The target was a bacterial thiol:disulfide interchange protein DsbD N-terminal domain-containing protein.

Target sequence: MRMKLYLISLLLIVIPLMESHAGEADVVAVKVVAQQEDTYRFDVTVSHQDEGWKHYADKWDIVGPDGTVFGTRTLLHPHVDEQPFERSLSGVKIPKDIQQITVRAHDLVHQYGGKVMVVTLP

Starting binder sequence: SPALIAAEEKQDNKLSQRMKQEEQAKYQAEAARIKADGGLSETERAARLERAHEKKERADDEIDIYFLGRHEARQ

Backbone model:
């Protein structure tokens, strides 16, 4: 009897142990899916106590180690009753020599003051 | 009046949430059908799942654009 040991590639979902910050937009989950030609889809979950048009999470960014922004997802409407919420950005081109990126969320009052997530590209 | 504007914004937020929940349910049902289709190659399955996901994302954006327009009309 032959037993084959299968090396199963584990999709690592990094969930930080984070305190939710009142008034700041927090990144609470990131899933990265490789597409083609050094492009990726990012599925990003944001948590923010959206209050309405004067204070809501209005975008999130994919940022490289040197501060280069590789993509920005605009969030067009307050999500007062839809928290936490996920939106995606596809076709994000990231150079082959970049292995880690940071996802950060922005709100109209505290800007980038909330929790971020650092992820390793698949 | 500010009170009427606030009431309409609250109603819009609830309707927006309901419409997006419906879009998520349609996506989940379509994704489940694609995942269960034994006749698809792995490459074809991945492509169809990606298109289904993109369709849901576009629908959510259209909903947001509609309610942004309602907000701007109240100003």
């Amino acid at each position: 009897m032959r037993m084959k040991l299968y090396l199963i590639s584990l999709l690592l979902i990094v969930i930080p142990l984070m305190e939710s910050h009142a008034g700041e937009a927090d990144v609470v989950a990131v899933k990265v899916v490789a597409q083609q030609e050094d492009t990726y889809r990012f599925d990003v979950t944001v948590s923010h106590q959206d209050e309405g048009w004067k204070h809501y999470a209005d975008k999130w960014d994919i940022v490289g180690p040197d501060g280069t922004v590789f993509g920005t997802r605009t969030l067009l409407h307050p999500h007062v009753d839809e928290q936490p919420f996920e939106r995606s950005l596809s076709g994000v081109k990231i150079p082959k020599d970049i292995q880690q990126i940071t996802v950060r969320a922005h709100d109209l009052v505290h800007q980038y003051g909330g929790k971020v997530m650092v992820v390793t590209l698949p | 009046s500010p009170a009427l504007i606030a009431a309409e914004e609250k109603q819009d937020n609830k309707l927006s949430q309901r419409m997006k929940q419906e879009e998520q349910a349609k996506y989940q049902a379509e994704a489940a059908r694609i995942k269960a289709d034994g006749g698809l190659s792995e490459t074809e399955r991945a492509a169809r799942l990606e298109r289904a996901h993109e369709k849901k994302e576009r629908a959510d954006d259209e909903i947001d654009i509609y309610f942004l327009g309602r907000h701007e009309a109240r100003q």

All structures and mutational effects described here were computed, not measured in the laboratory.

The first step was Q24R, in helix 1 of the binder, where the glutamine had no consistent contact with the target. The mutation was predicted to boost binding greatly, and the variant became the parent, the design on which further mutations were made. The arginine had no consistent partner either, so the contacts did not explain the gain.

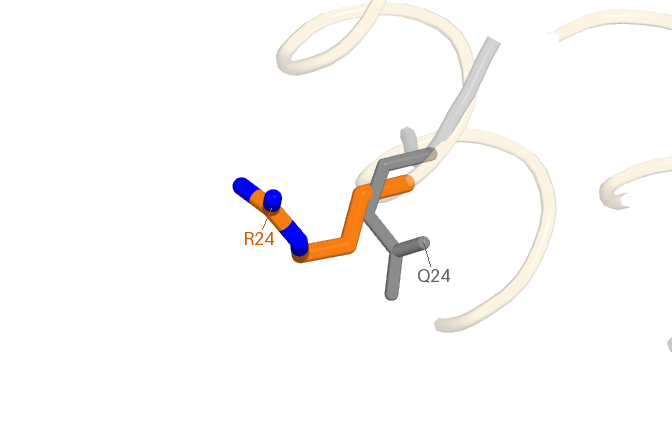
Q24R, with the old side chain in gray and the new in orange; target residues, blue in other close-ups, were too distant to draw. Each close-up shows one of several predicted models, with close polar atoms joined by dashes; some don't hold up in repeat predictions, and the text doesn't count them.

Next, K14N replaced a helix 1 lysine that grazed target D81. This was predicted to diminish binding, and the parent was kept. Asparagine made similarly marginal contact, so the cost may have come from removing a positive charge near the aspartate.

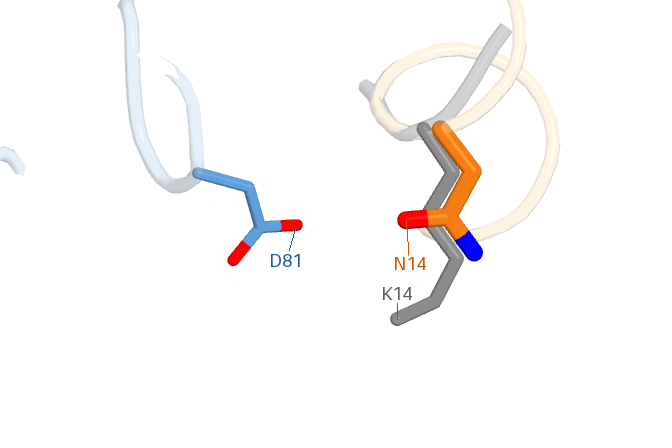
K14N beside target D81.

In helix 2, I65F changed an isoleucine that rested against target L76. The exchange was predicted to be damaging and was dropped. Phenylalanine still lay against L76, which suggested that the smaller, branched side chain fitted this hydrophobic spot better than a flat ring.

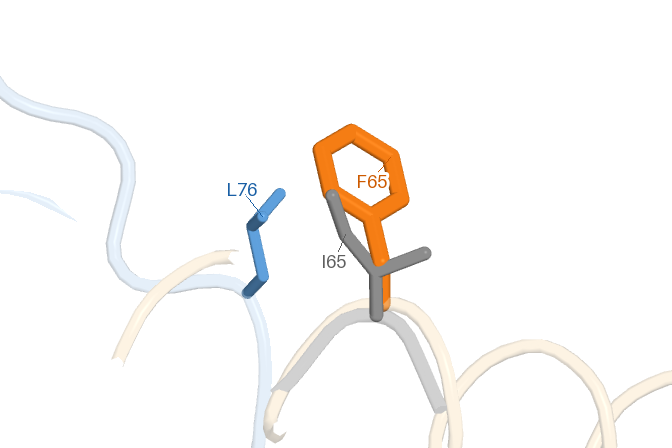
I65F beside target L76.

K14I returned to the lysine at the edge of target D81. Binding was predicted to diminish, so lysine stayed. Isoleucine found no lasting partner, and nearby contacts disappeared: binder N13 left target V80, while binder Q17 lost its hydrogen bond to the target D81 backbone and its packing against E82. With both a polar and a hydrophobic replacement faring worse, the lysine's charge probably mattered.

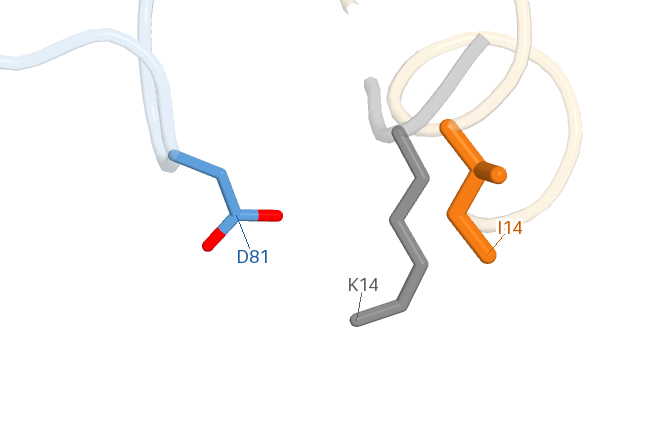
K14I with target D81.

The step E57R/D60N altered two acidic residues in helix 2. E57 formed a salt bridge with target R73, lay against target S88 and hydrogen-bonded to its backbone, while D60 only brushed target R87. Together the mutations were predicted to be damaging, and neither was kept. R57 gave up the glutamate's contacts and settled against the like-charged target R41, while N60 leaned on R87. Neighboring contacts also shifted, with binder E50 losing its hydrogen bond to target Q35. Charge reversal among target arginines was a plausible cause, although this step could not separate the two mutations.

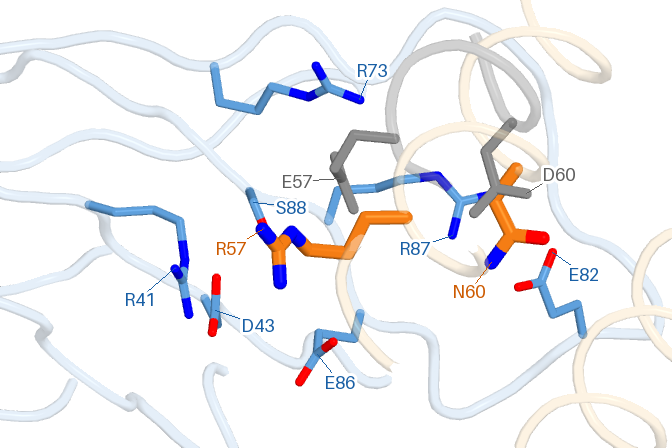
E57R/D60N among target R41, D43, R73, E82, E86, R87 and S88.

One helical turn beyond E57, D61M replaced another salt-bridge partner of target R73. It was predicted to diminish binding sharply and was set aside. Methionine made only glancing contact with target R73 and L76. In helix 1, Q17 lost its hydrogen bond to the target D81 backbone, and K20 its salt bridge to target E82. A hydrophobic chain apparently could not stand in for the charge pair.

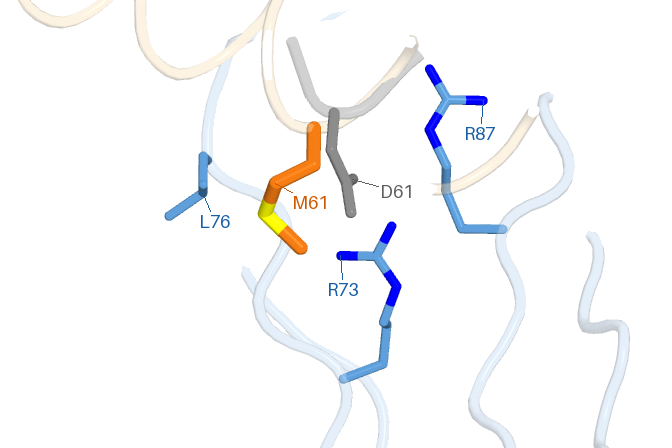
D61M near target R73, L76 and R87.

D61Y put tyrosine in place of the same aspartate, which paired with target R73 in the parent. This was predicted to be severely damaging, and D61 remained. The complex could not be modelled reliably, leaving no new contacts to interpret, but both substitutions were consistent with a need for negative charge here.

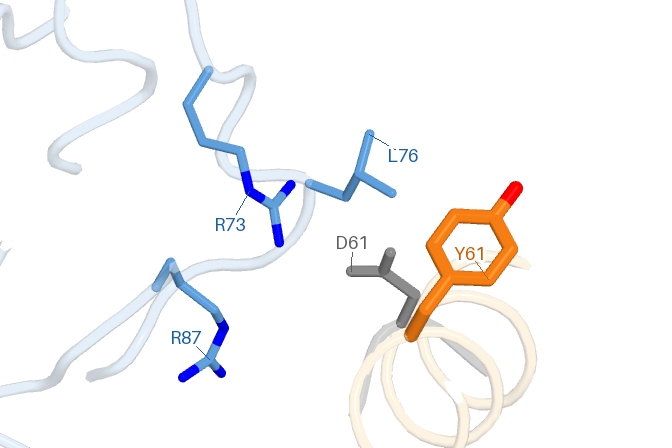
The site of D61Y, with target R73, L76 and R87.

Further along helix 2, D64T changed an aspartate that sat against target H77 and formed a salt bridge with target R87. Predicted binding diminished greatly, so the parent stood. The variant's placement on the target was uncertain, though the loss of the charge facing R87 offered a likely explanation.

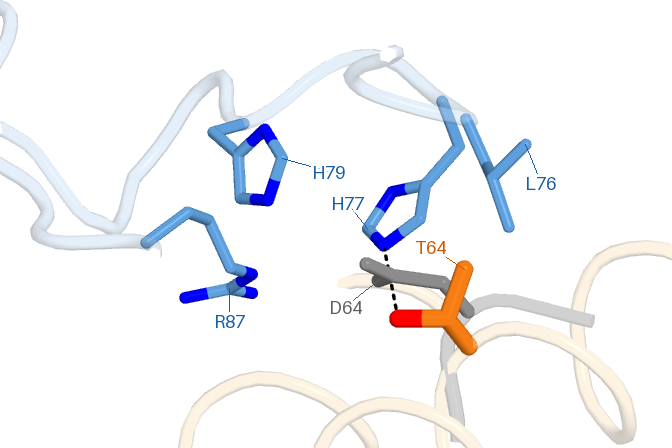
The site of D64T, with target L76, H77, H79 and R87.

E8L/D60L introduced a leucine into each helix. E8 had no regular target partner, and D60 lightly touched target R87. The pair was predicted to be advantageous and was carried forward. L8 made no lasting contact, whereas L60 packed against R87, as a leucine can against the nonpolar part of an arginine. Binder R24 now formed a salt bridge with target E82 and a hydrogen bond to the target E86 backbone, and binder H53 gained a hydrogen bond to target D43. Binder K20 lost its packing on E82 but also its proximity to the like-charged R87. The new contacts may have helped, but neither mutation could be credited alone.

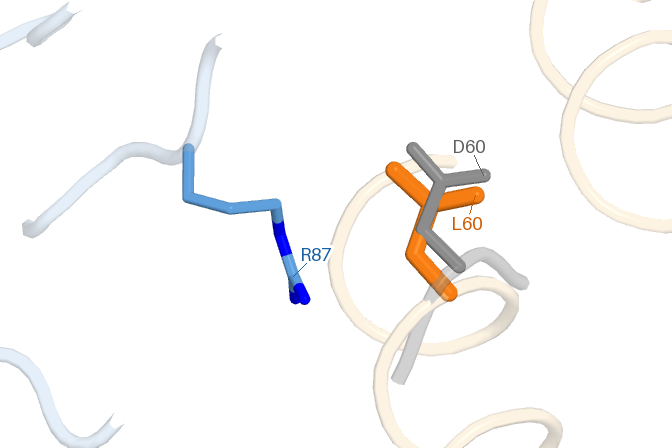
D60L beside target R87.

R24H then replaced the helix 1 arginine that reached target E82 and the E86 backbone. The mutation was predicted to diminish binding and was not retained. Histidine held neither contact, and binder K20 again lay near target R87. Being shorter and mostly uncharged, histidine probably lacked the reach and charge to take over the arginine's role.

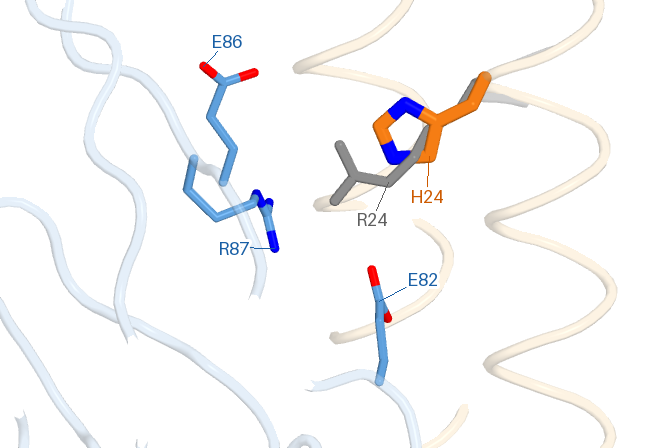
R24H with target E82, E86 and R87.

S16K changed a helix 1 serine that skimmed target H77. It was predicted to be highly damaging, so serine was kept. No dependable bound arrangement emerged. A long, charged side chain may have crowded the target loop, but there were no contacts to confirm this.

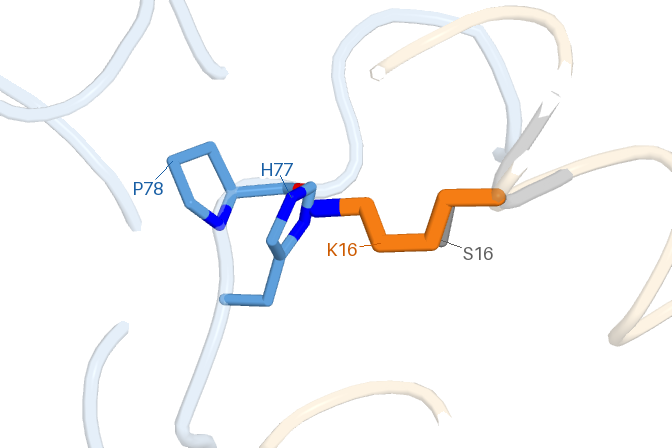
S16K laid onto the parent's pose, with target H77 and P78.

At the adjacent position, Q17K replaced a glutamine that lay against target D81 and hydrogen-bonded to its backbone. Lysine was predicted to be tolerated, with essentially no change, and the parent stayed as it was. It reproduced the glutamine's contacts, presumably because it also carries a hydrogen-bond donor on a flexible chain.

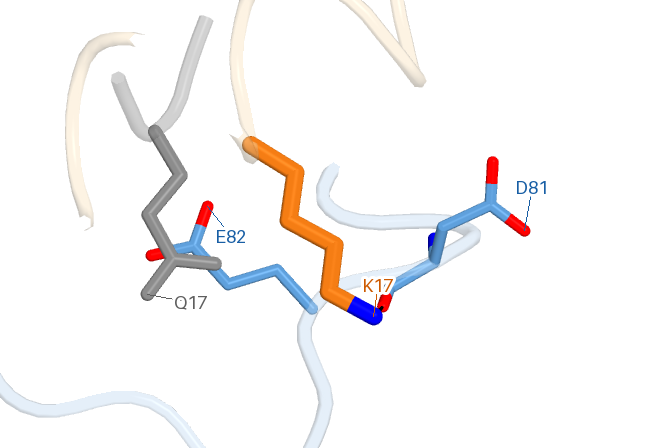
Q17K beside target D81 and E82.

K35N altered a helix 1 lysine with no persistent target contact. This step was predicted to boost binding and supplied the new parent. Asparagine did not engage the target either. Elsewhere, binder K20 regained its packing against target E82, and binder R24 came near the like-charged target R87. These mixed, indirect changes gave no clear reason for the improvement.

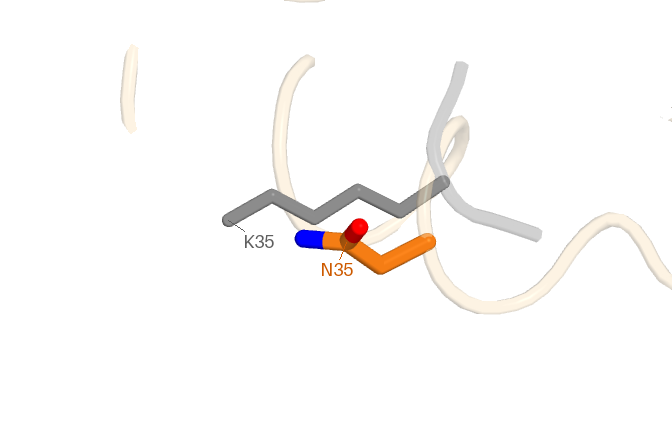
K35N, with no target residue near enough to draw.

Q17A shortened the glutamine that touched target D81 and bonded to its backbone. The change was predicted to be advantageous, and alanine was carried forward. A17 nestled against target D81 and E82, and binder K14 gained a salt bridge with D81, although binder R24 lost its own with E82. The glutamine's hydrogen bond thus appeared dispensable, and the small side chain may have left room for K14 to reach the aspartate.

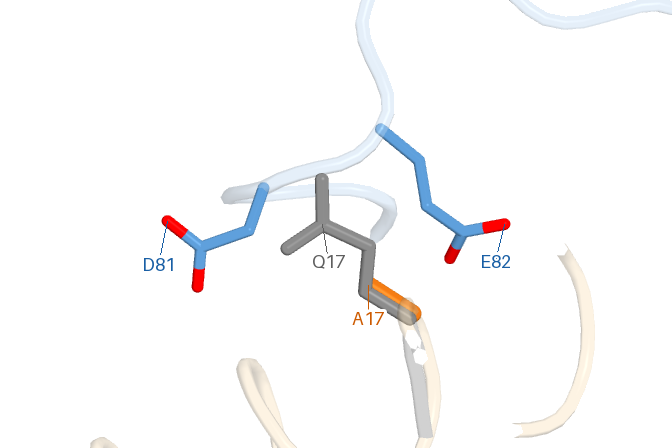
Q17A beside target D81 and E82.

Near the start of helix 1, E9N replaced a glutamate hydrogen-bonded to target W53. It was predicted to be tolerated but brought no gain, so it was not adopted. Asparagine only grazed W53, and the salt bridge between binder K14 and target D81 was absent. Neither interaction seemed decisive in this setting.

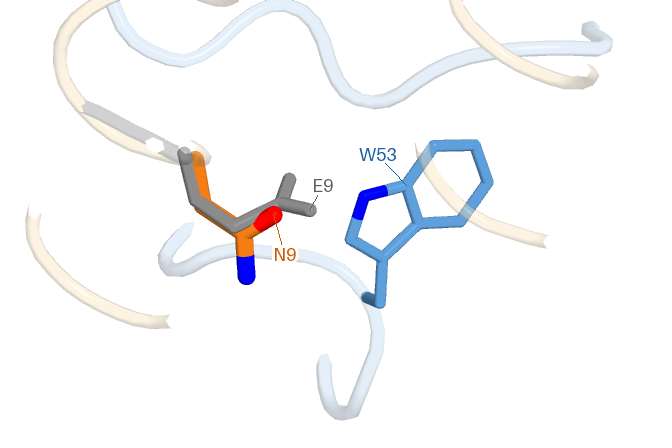
E9N beside target W53.

E57R was then made alone, at a glutamate that by now formed salt bridges with target R73 and R87 as well as contacting S88 and its backbone. Binding was predicted to diminish steeply, and E57 was retained. Arginine kept only the packing against S88, and binder D61 lost its salt bridge to R87. As in the earlier double mutant, a positive charge seemed poorly suited to this basic patch.

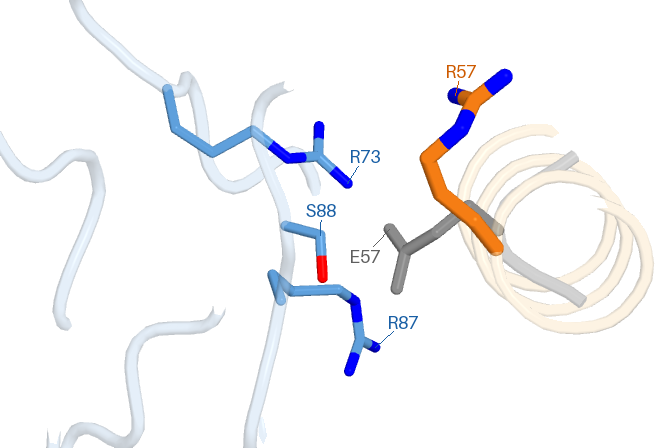
E57R with target R73, R87 and S88.

R24H was repeated in the current parent, where the arginine hydrogen-bonded to the target E86 backbone and lay near target R87. Here it was predicted to be strongly damaging, and arginine stayed. Histidine scarcely reached E86, and salt bridges were lost between binder K14 and target D81 and from binder E57 and D61 to R87. The penalty may have been larger than before because more of the surrounding network now depended on R24.

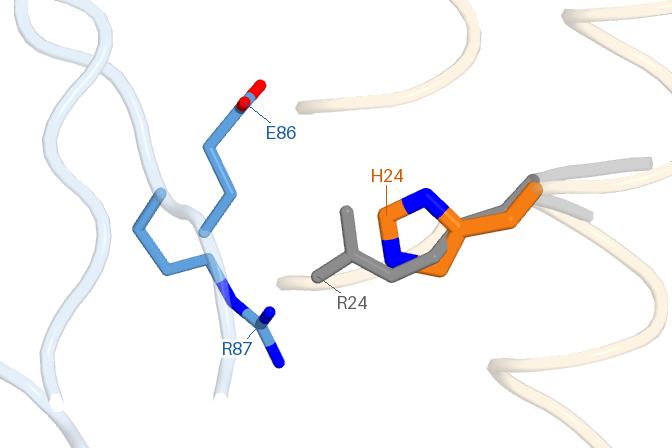
R24H with target E86 and R87.

The best design overall carried E8L/Q17A/Q24R/K35N/D60L, which together were predicted to boost binding greatly over the starting binder. Its interface was modelled with confidence.

Final binder sequence: SPALIAALEKQDNKLSARMKQEERAKYQAEAARINADGGLSETERAARLERAHEKKERALDEIDIYFLGRHEARQ

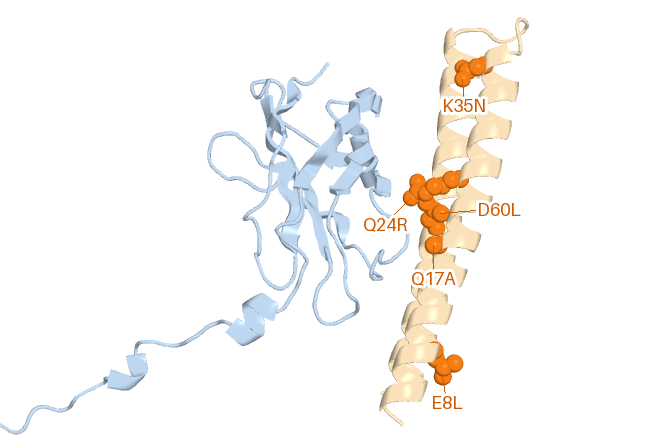
The final complex, with the target in pale blue, the binder in pale orange and the side chains that differ from the start as orange spheres.

Taken together, the predictions favored an acidic face on helix 2, with E57, D61 and D64 meeting target R73 and R87. Every variant that neutralized or reversed one of these charges fared worse. Hydrophobic binder residues surrounded them: L60, introduced together with L8, lay on target R87, I65 on L76, F67 on H77 and L68 on W53. Isoleucine was preferred to phenylalanine at position 65. Binder E50, H53, K56 and H71 added polar contacts with target R41, D43, E86 and W53, respectively, but were never varied.

On helix 1, the predictions favored arginine at position 24, within reach of the target E86 backbone, and lysine at 14 near target D81, while the unvaried K20 paired with target E82. Small side chains suited the positions facing the target loop, with serine preferred to lysine at 16 and alanine to glutamine at 17. Position 9 accepted either glutamate or asparagine, and asparagine was favored at 35 for no evident reason. The changes to avoid were those that removed the acids at 57, 61 or 64, shortened R24, neutralized K14 or placed lysine at 16.